The target is a DUF1330 domain-containing protein from Bacteroidota, and the sequence used here may be just one domain of it. The site is a largely helical surface that mixes charged and hydrophobic side chains, together with the loop at the end of the chain.

Target sequence: MDDYIINVGKIEEWQMIKDIPSLDELFQRAKRVLVGGGTVALVREQRDGTSYRFEEFTNLDDFETYKRNVYKYLVE

The binder is an antibody Fv, which starts as: VH: QVQLQQPGTDLVKPGASVKLSCKASGYTFTYGWMHWVKQRPGQGLEWIGNILSLVDLVNQNEKFKNKATLTVDKSSSTAYMHLSSLTSEDSAVYYCAIRVDNRYYWGQGTTLTVSS VL: DIVMTQSQKFMSTSVGDRVSVTCKASQNVGSKLAWYQQKPGQSPKALIYSATSRQSGVPDRFTGSGSGTDFTLTISDVQSEDLTEYFCEQSVQLPKTFGGGTKLEIK

Heavy and light chain residues carry the prefixes H: and L:, target residues have no prefix, and numbering runs sequentially along each chain. All structures and outcomes here are computed rather than measured, with each effect drawn from a comparison of predicted interfaces.

In the starting model, the second heavy chain loop, CDR-H2, gathers around Y71, while H:W33, H:R99, L:L94 and L:K96 meet the target's tail, L74 to E76. Each step alters the working design, meaning the best one so far.

Step 1 is H:L57D, replacing a CDR-H2 leucine that rests against Y71 and K72. In the prediction, it seems to hurt binding badly, and no reliable pose emerges. Aspartate is shorter and charged, so it probably makes a poor partner for an aromatic ring, even with a lysine nearby. The leucine stays.

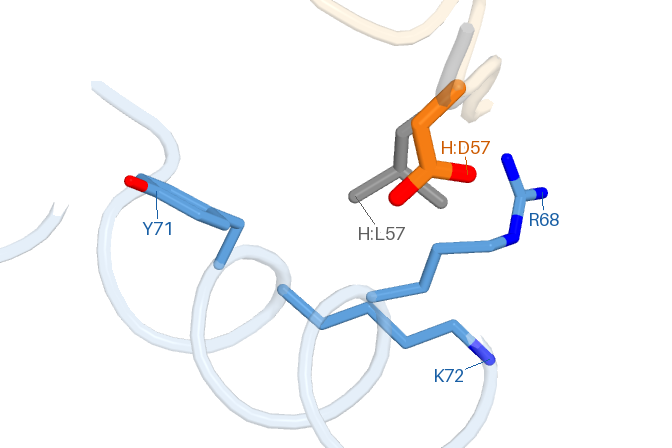
H:L57D near R68, Y71 and K72, with the old side chain in gray, the new one in orange and target residues in blue. Throughout, dashed lines are the polar contacts of just the one model drawn; a bond that most other predictions lack is treated as absent in the text.

Step 2 combines H:W33L, H:L54I and H:D56Y. The tryptophan covers L74 and V75 and hydrogen bonds to the L74 backbone, the leucine touches D24 and Y71, and the aspartate's backbone bonds to R68. The predicted outcome is a large loss of affinity, so the set is dropped. There is no dependable pose to inspect. Losing the broad tryptophan ring is one plausible cause among three.

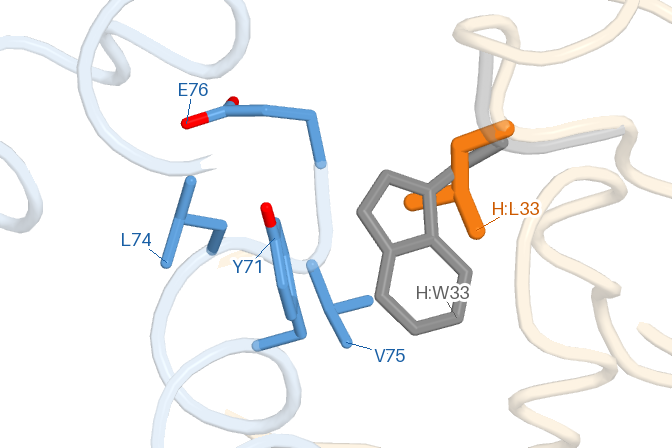
H:W33L beside Y71, L74, V75 and E76.

Step 3 makes H:Y31D in CDR-H1, where tyrosine lies against I20, P21 and D24 and hydrogen bonds to D24. Computed affinity goes sharply down, and the binder cannot be placed with confidence. A likely reason is repulsion between the new carboxylate and D24. The working design is unchanged.

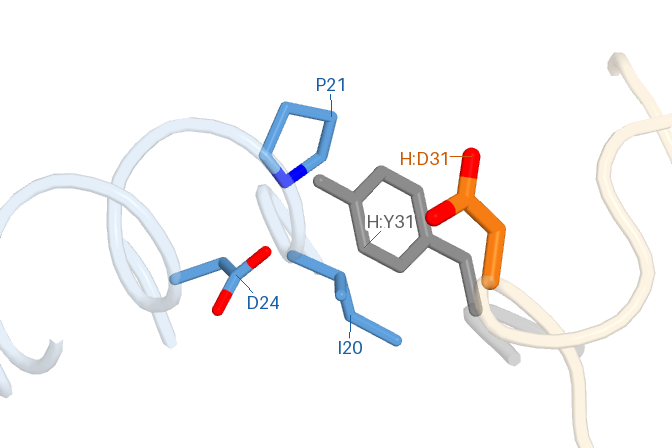
H:Y31D with I20, P21 and D24.

Step 4 brings together H:Y31H, H:L54F and H:R99L. The tyrosine and leucine both touch D24, and the arginine, in CDR-H3, forms a salt bridge with E76. The trio appears to weaken modelled binding greatly and is discarded. Without a trustworthy pose, crowding by phenylalanine and loss of the salt bridge are only candidate explanations.

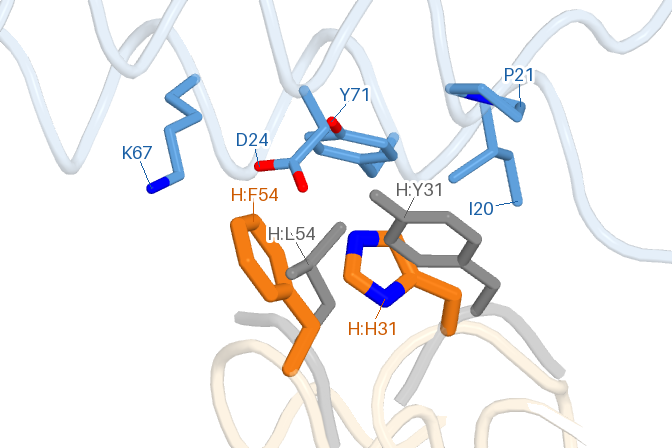
H:Y31H and H:L54F among I20, P21, D24, K67 and Y71.

Step 5 tries H:Y31Q, H:H35R and H:L52K. The tyrosine sits on I20, P21 and D24, the histidine grazes E76, and the leucine leans on Y71. The prediction is a large gain of affinity, and this becomes the working design.

H:K52 still touches Y71 and adds a salt bridge to D24, while neither H:Q31 nor H:R35 holds a lasting contact. The pose also shifts: H:N50 bonds to the E76 backbone, H:V55 reaches D24, H:L54 trades Y71 for Q28, and H:W33 lets go of L74. Lysine plausibly suits this spot because its carbon stem can lie on a ring while its tip reaches an acid, though the gain belongs to all three substitutions together.

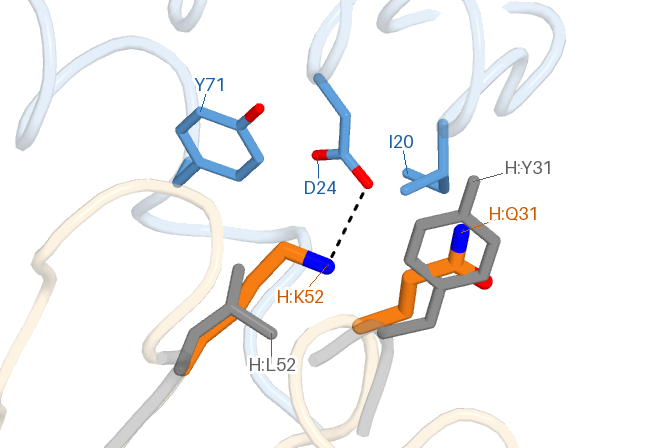
H:Y31Q and H:L52K near I20, D24 and Y71.

Step 6 is H:L54V, at a leucine that now touches D24 and Q28. Computed affinity goes up, and the valine is carried forward. It touches the same two residues, so the contacts don't explain the gain. Perhaps a shorter side chain sits more comfortably against the helix.

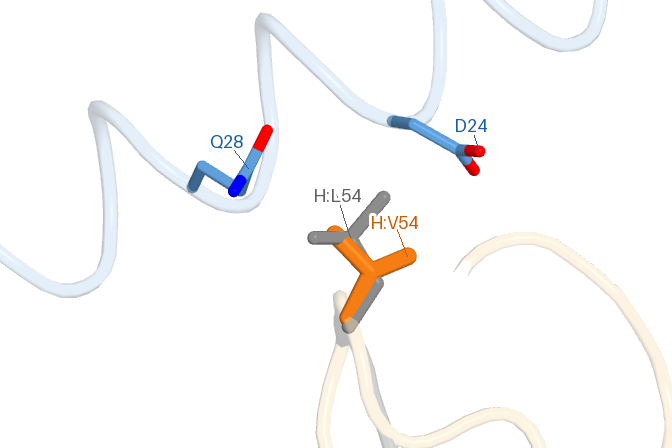
H:L54V against D24 and Q28.

Step 7 combines H:L57I, H:V58E and L:K96R. The leucine lies across K67, R68 and Y71, the valine's backbone bonds to R68, and the lysine brushes V75 and E76. Predicted binding seems to suffer severely, with no settled pose, and none is kept. Isoleucine branches closer to the backbone than leucine and may fit poorly, but either partner substitution could be responsible.

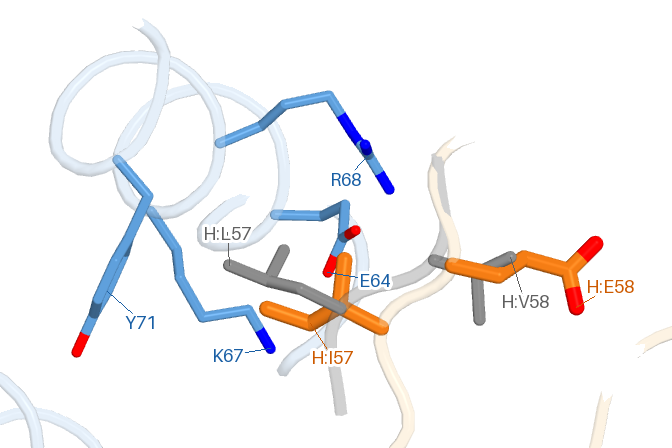
H:L57I and H:V58E by E64, K67, R68 and Y71.

Step 8 makes H:N59E, replacing an asparagine that hydrogen bonds to R68. The expected result is a large loss of affinity, so asparagine remains. Glutamate near arginine looks attractive on paper, yet no convincing complex forms. Its extra length may spoil the geometry, or its charge may be unwelcome near E76.

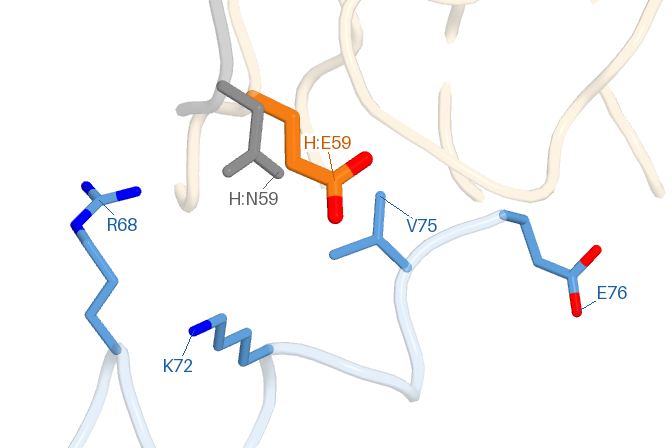
H:N59E with R68, K72, V75 and E76.

Step 9 is H:K52P, at the lysine that links D24 and Y71. Modelled affinity drops steeply, the pose becomes uncertain, and the lysine is retained. Proline cannot form the salt bridge and constrains the backbone, so it may both remove an anchor and distort CDR-H2.

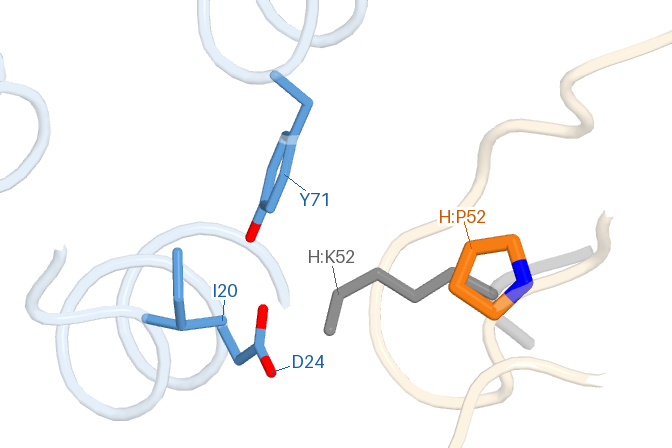
H:K52P beside I20, D24 and Y71.

Step 10 tries H:V55Q, H:L57G and H:N59Y. The valine touches D24 and Y71 and makes a backbone hydrogen bond with K67, the leucine spans K67, R68 and Y71, and the asparagine bonds to R68. The set looks very damaging to predicted binding and is rejected. No reliable pose results, possibly because two hydrophobic neighbors of Y71 disappear at once.

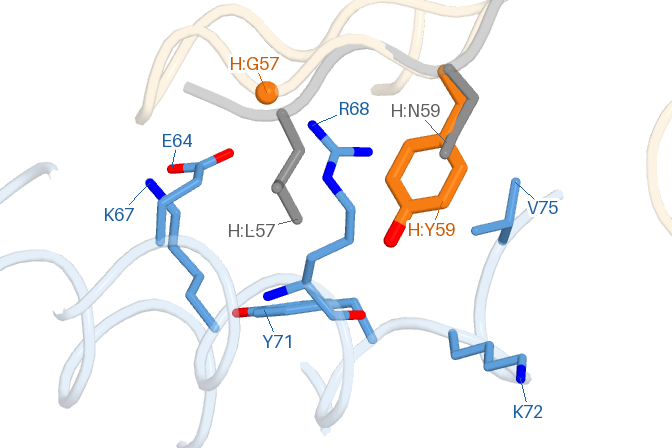
H:N59Y and H:L57G near K67, R68, Y71, K72 and V75.

Step 11 makes H:W33Y in CDR-H1, where tryptophan now contacts Y71, V75 and E76. The computed outcome is a large loss of affinity, without a credible pose, so tryptophan stays. Being aromatic is apparently not enough here. The larger double ring may be needed to fill the space between helix and tail.

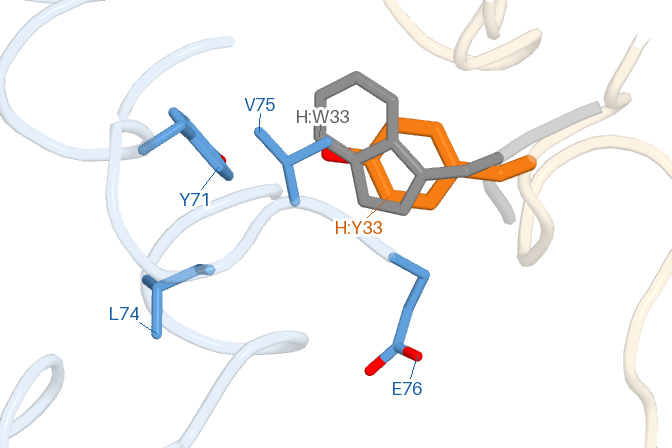
H:W33Y among Y71, L74, V75 and E76.

Step 12 combines H:V54I, H:L57V and H:Y104D. The valine meets D24 and Q28, the leucine meets K67, R68 and Y71, and the CDR-H3 tyrosine has no stable target contact. Predicted affinity is down, and the working design stands.

The new residues at H:54 and H:57 keep the same partners, and H:D104 stays off the target. Elsewhere, H:V55 gains F27, but H:N59 loses its bond to R68 and H:K74 comes close to the similarly charged K31. Those last two changes may account for the decline.

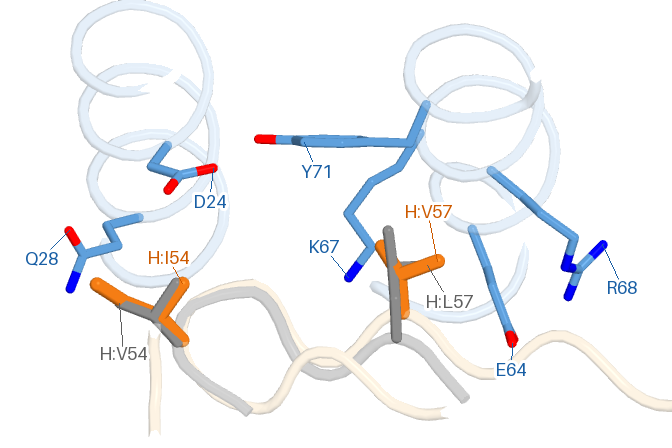
H:L57V and H:V54I with D24, Q28, K67, R68 and Y71.

Step 13 brings in H:N50Q, H:V55I and H:D56Y. The asparagine bonds to the E76 backbone, the valine engages D24, K67 and Y71, and the aspartate forms a salt bridge with K31. In the model this seems to hurt binding greatly, and it is set aside.

The binder adopts a different pose. H:Q50 has no lasting contact, H:I55 sits among Y66, N69, V70 and Y73, and H:Y56 meets L42, R44, F54 and E55. Removing the salt bridge while adding bulk may have undermined the earlier fit, and the new contacts apparently fail to compensate.

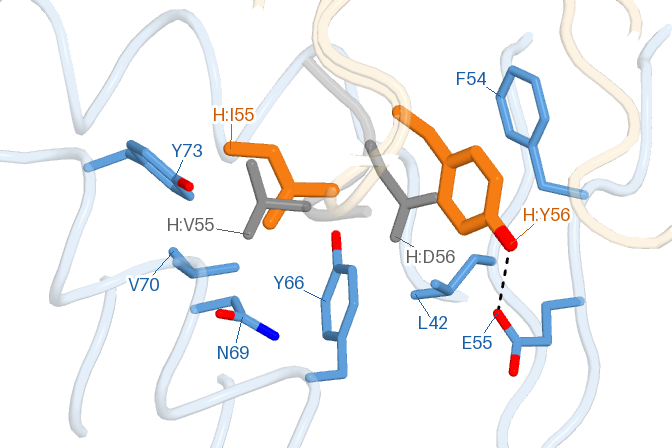
H:V55I and H:D56Y near L42, F54, E55, Y66, N69, V70 and Y73.

Step 14 tries H:R35H, H:R99Y and H:Y104M. Of the old residues only H:R99 holds the target steadily, lying against E76 and pairing with its charge. The predicted outcome is a gain of affinity, and all three join the working design.

The restored H:H35 hydrogen bonds to the E76 backbone, H:Y99 rests against E76, and H:M104 makes no steady contact. A backbone bond and a ring may serve this terminal residue better than the salt bridge does, although no substitution is tested alone.

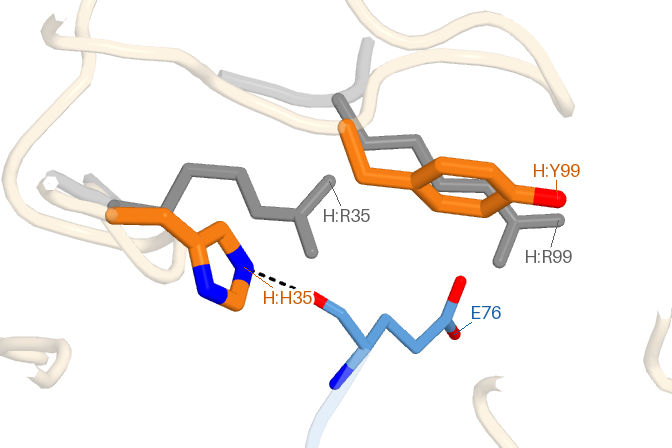
H:R99Y and H:R35H around E76.

Step 15 combines H:V54I, H:Y99R and L:L94F. The valine touches D24 and Q28, the tyrosine touches E76, and the CDR-L3 leucine touches V75. Computed affinity falls a long way, so nothing is carried forward. Each position keeps its partners and the E76 salt bridge even returns, which leaves the loss unexplained by contacts. Extra bulk at H:54 or L:94 is one possibility.

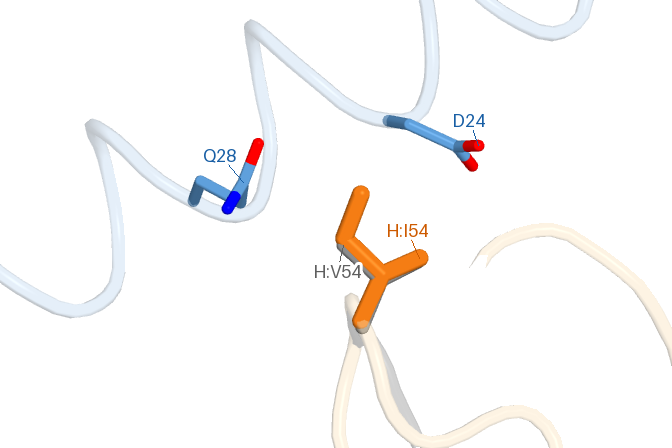
H:V54I beside D24 and Q28.

Step 16 makes H:N50T, L:L94M and L:K96R, all by the target's tail. The leucine rests on V75, while the asparagine only skims V75 and the lysine skims E76. Modelled binding appears much weaker, with no dependable pose, and the set is dropped. Lightly contacting residues may still shape the junction of the two antibody chains, or methionine may suit V75 less well.

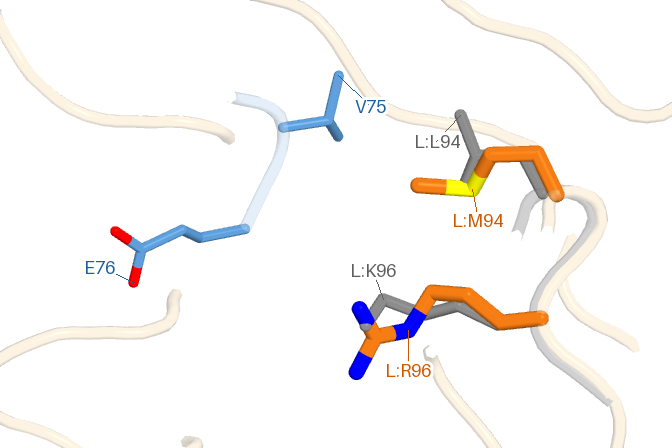
L:L94M and L:K96R near V75 and E76.

Step 17 tries H:K52F, H:V54Y and H:Y99R. The lysine pairs with D24 and lies on Y71, the valine meets D24 and Q28, and the tyrosine meets E76. A large loss of affinity is predicted, and the variant is discarded. Its pose is unresolved, but two bulky rings beside D24 could crowd the helix while depriving the acid of its charged partner.

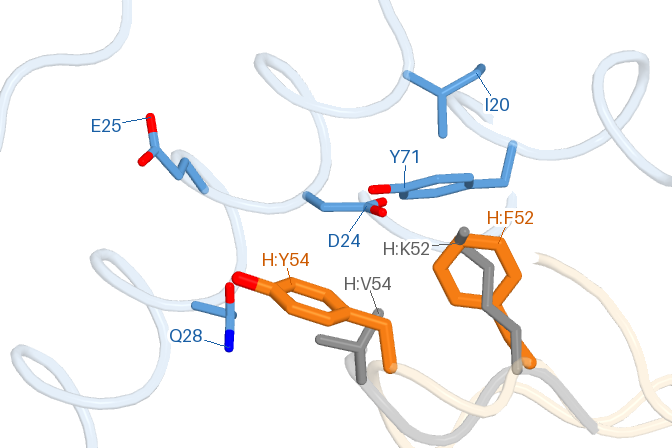
H:K52F and H:V54Y among I20, D24, E25, Q28 and Y71.

Step 18 is H:L57T, at the leucine spanning K67, R68 and Y71. Expected affinity is sharply down, no pose is convincing, and leucine stays. Threonine is shorter and more polar, so it probably cannot cover the same surface. Every other replacement tried here, alone or in company, also fares worse, which suggests that leucine's shape matters along with its hydrophobicity.

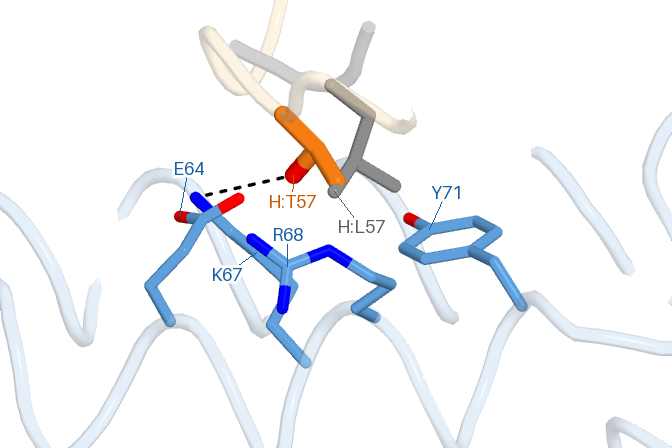
H:L57T with E64, K67, R68 and Y71.

The best design overall is the one from step 14. It differs from the start by H:Y31Q, H:L52K, H:L54V, H:R99Y and H:Y104M, has a confidently modelled interface, and is predicted to bind far better.

Final sequence: VH: QVQLQQPGTDLVKPGASVKLSCKASGYTFTQGWMHWVKQRPGQGLEWIGNIKSVVDLVNQNEKFKNKATLTVDKSSSTAYMHLSSLTSEDSAVYYCAIYVDNRMYWGQGTTLTVSS VL: DIVMTQSQKFMSTSVGDRVSVTCKASQNVGSKLAWYQQKPGQSPKALIYSATSRQSGVPDRFTGSGSGTDFTLTISDVQSEDLTEYFCEQSVQLPKTFGGGTKLEIK

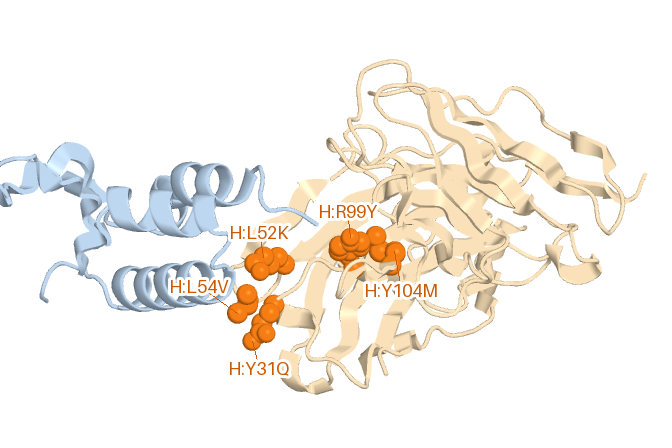
The whole final complex, with the target in pale blue, the binder in pale orange and side chains that differ from the start as orange spheres.

The predictions favor a binder whose CDR-H2 surrounds Y71 with aliphatic side chains and matches the charges nearby. That means lysine at H:52 to reach both Y71 and D24, a compact valine at H:54 against D24 and Q28, and leucine at H:57 across K67, R68 and Y71. H:V55, the H:D56 salt bridge to K31 and the H:V58 backbone bond to R68 complete the patch, though these positions change only in groups. At the tail, the models favor tryptophan at H:33 and leucine at L:94 on V75, with histidine at H:35 and tyrosine at H:99 around E76, where a salt bridge appears optional.

They disfavor acids at H:31 and H:59, proline at H:52, a smaller ring at H:33, and short or polar residues at H:57. Going larger than valine at H:54 also looks unhelpful. On this surface, side chains of the appropriate length and shape are predicted to do more for binding than added bulk.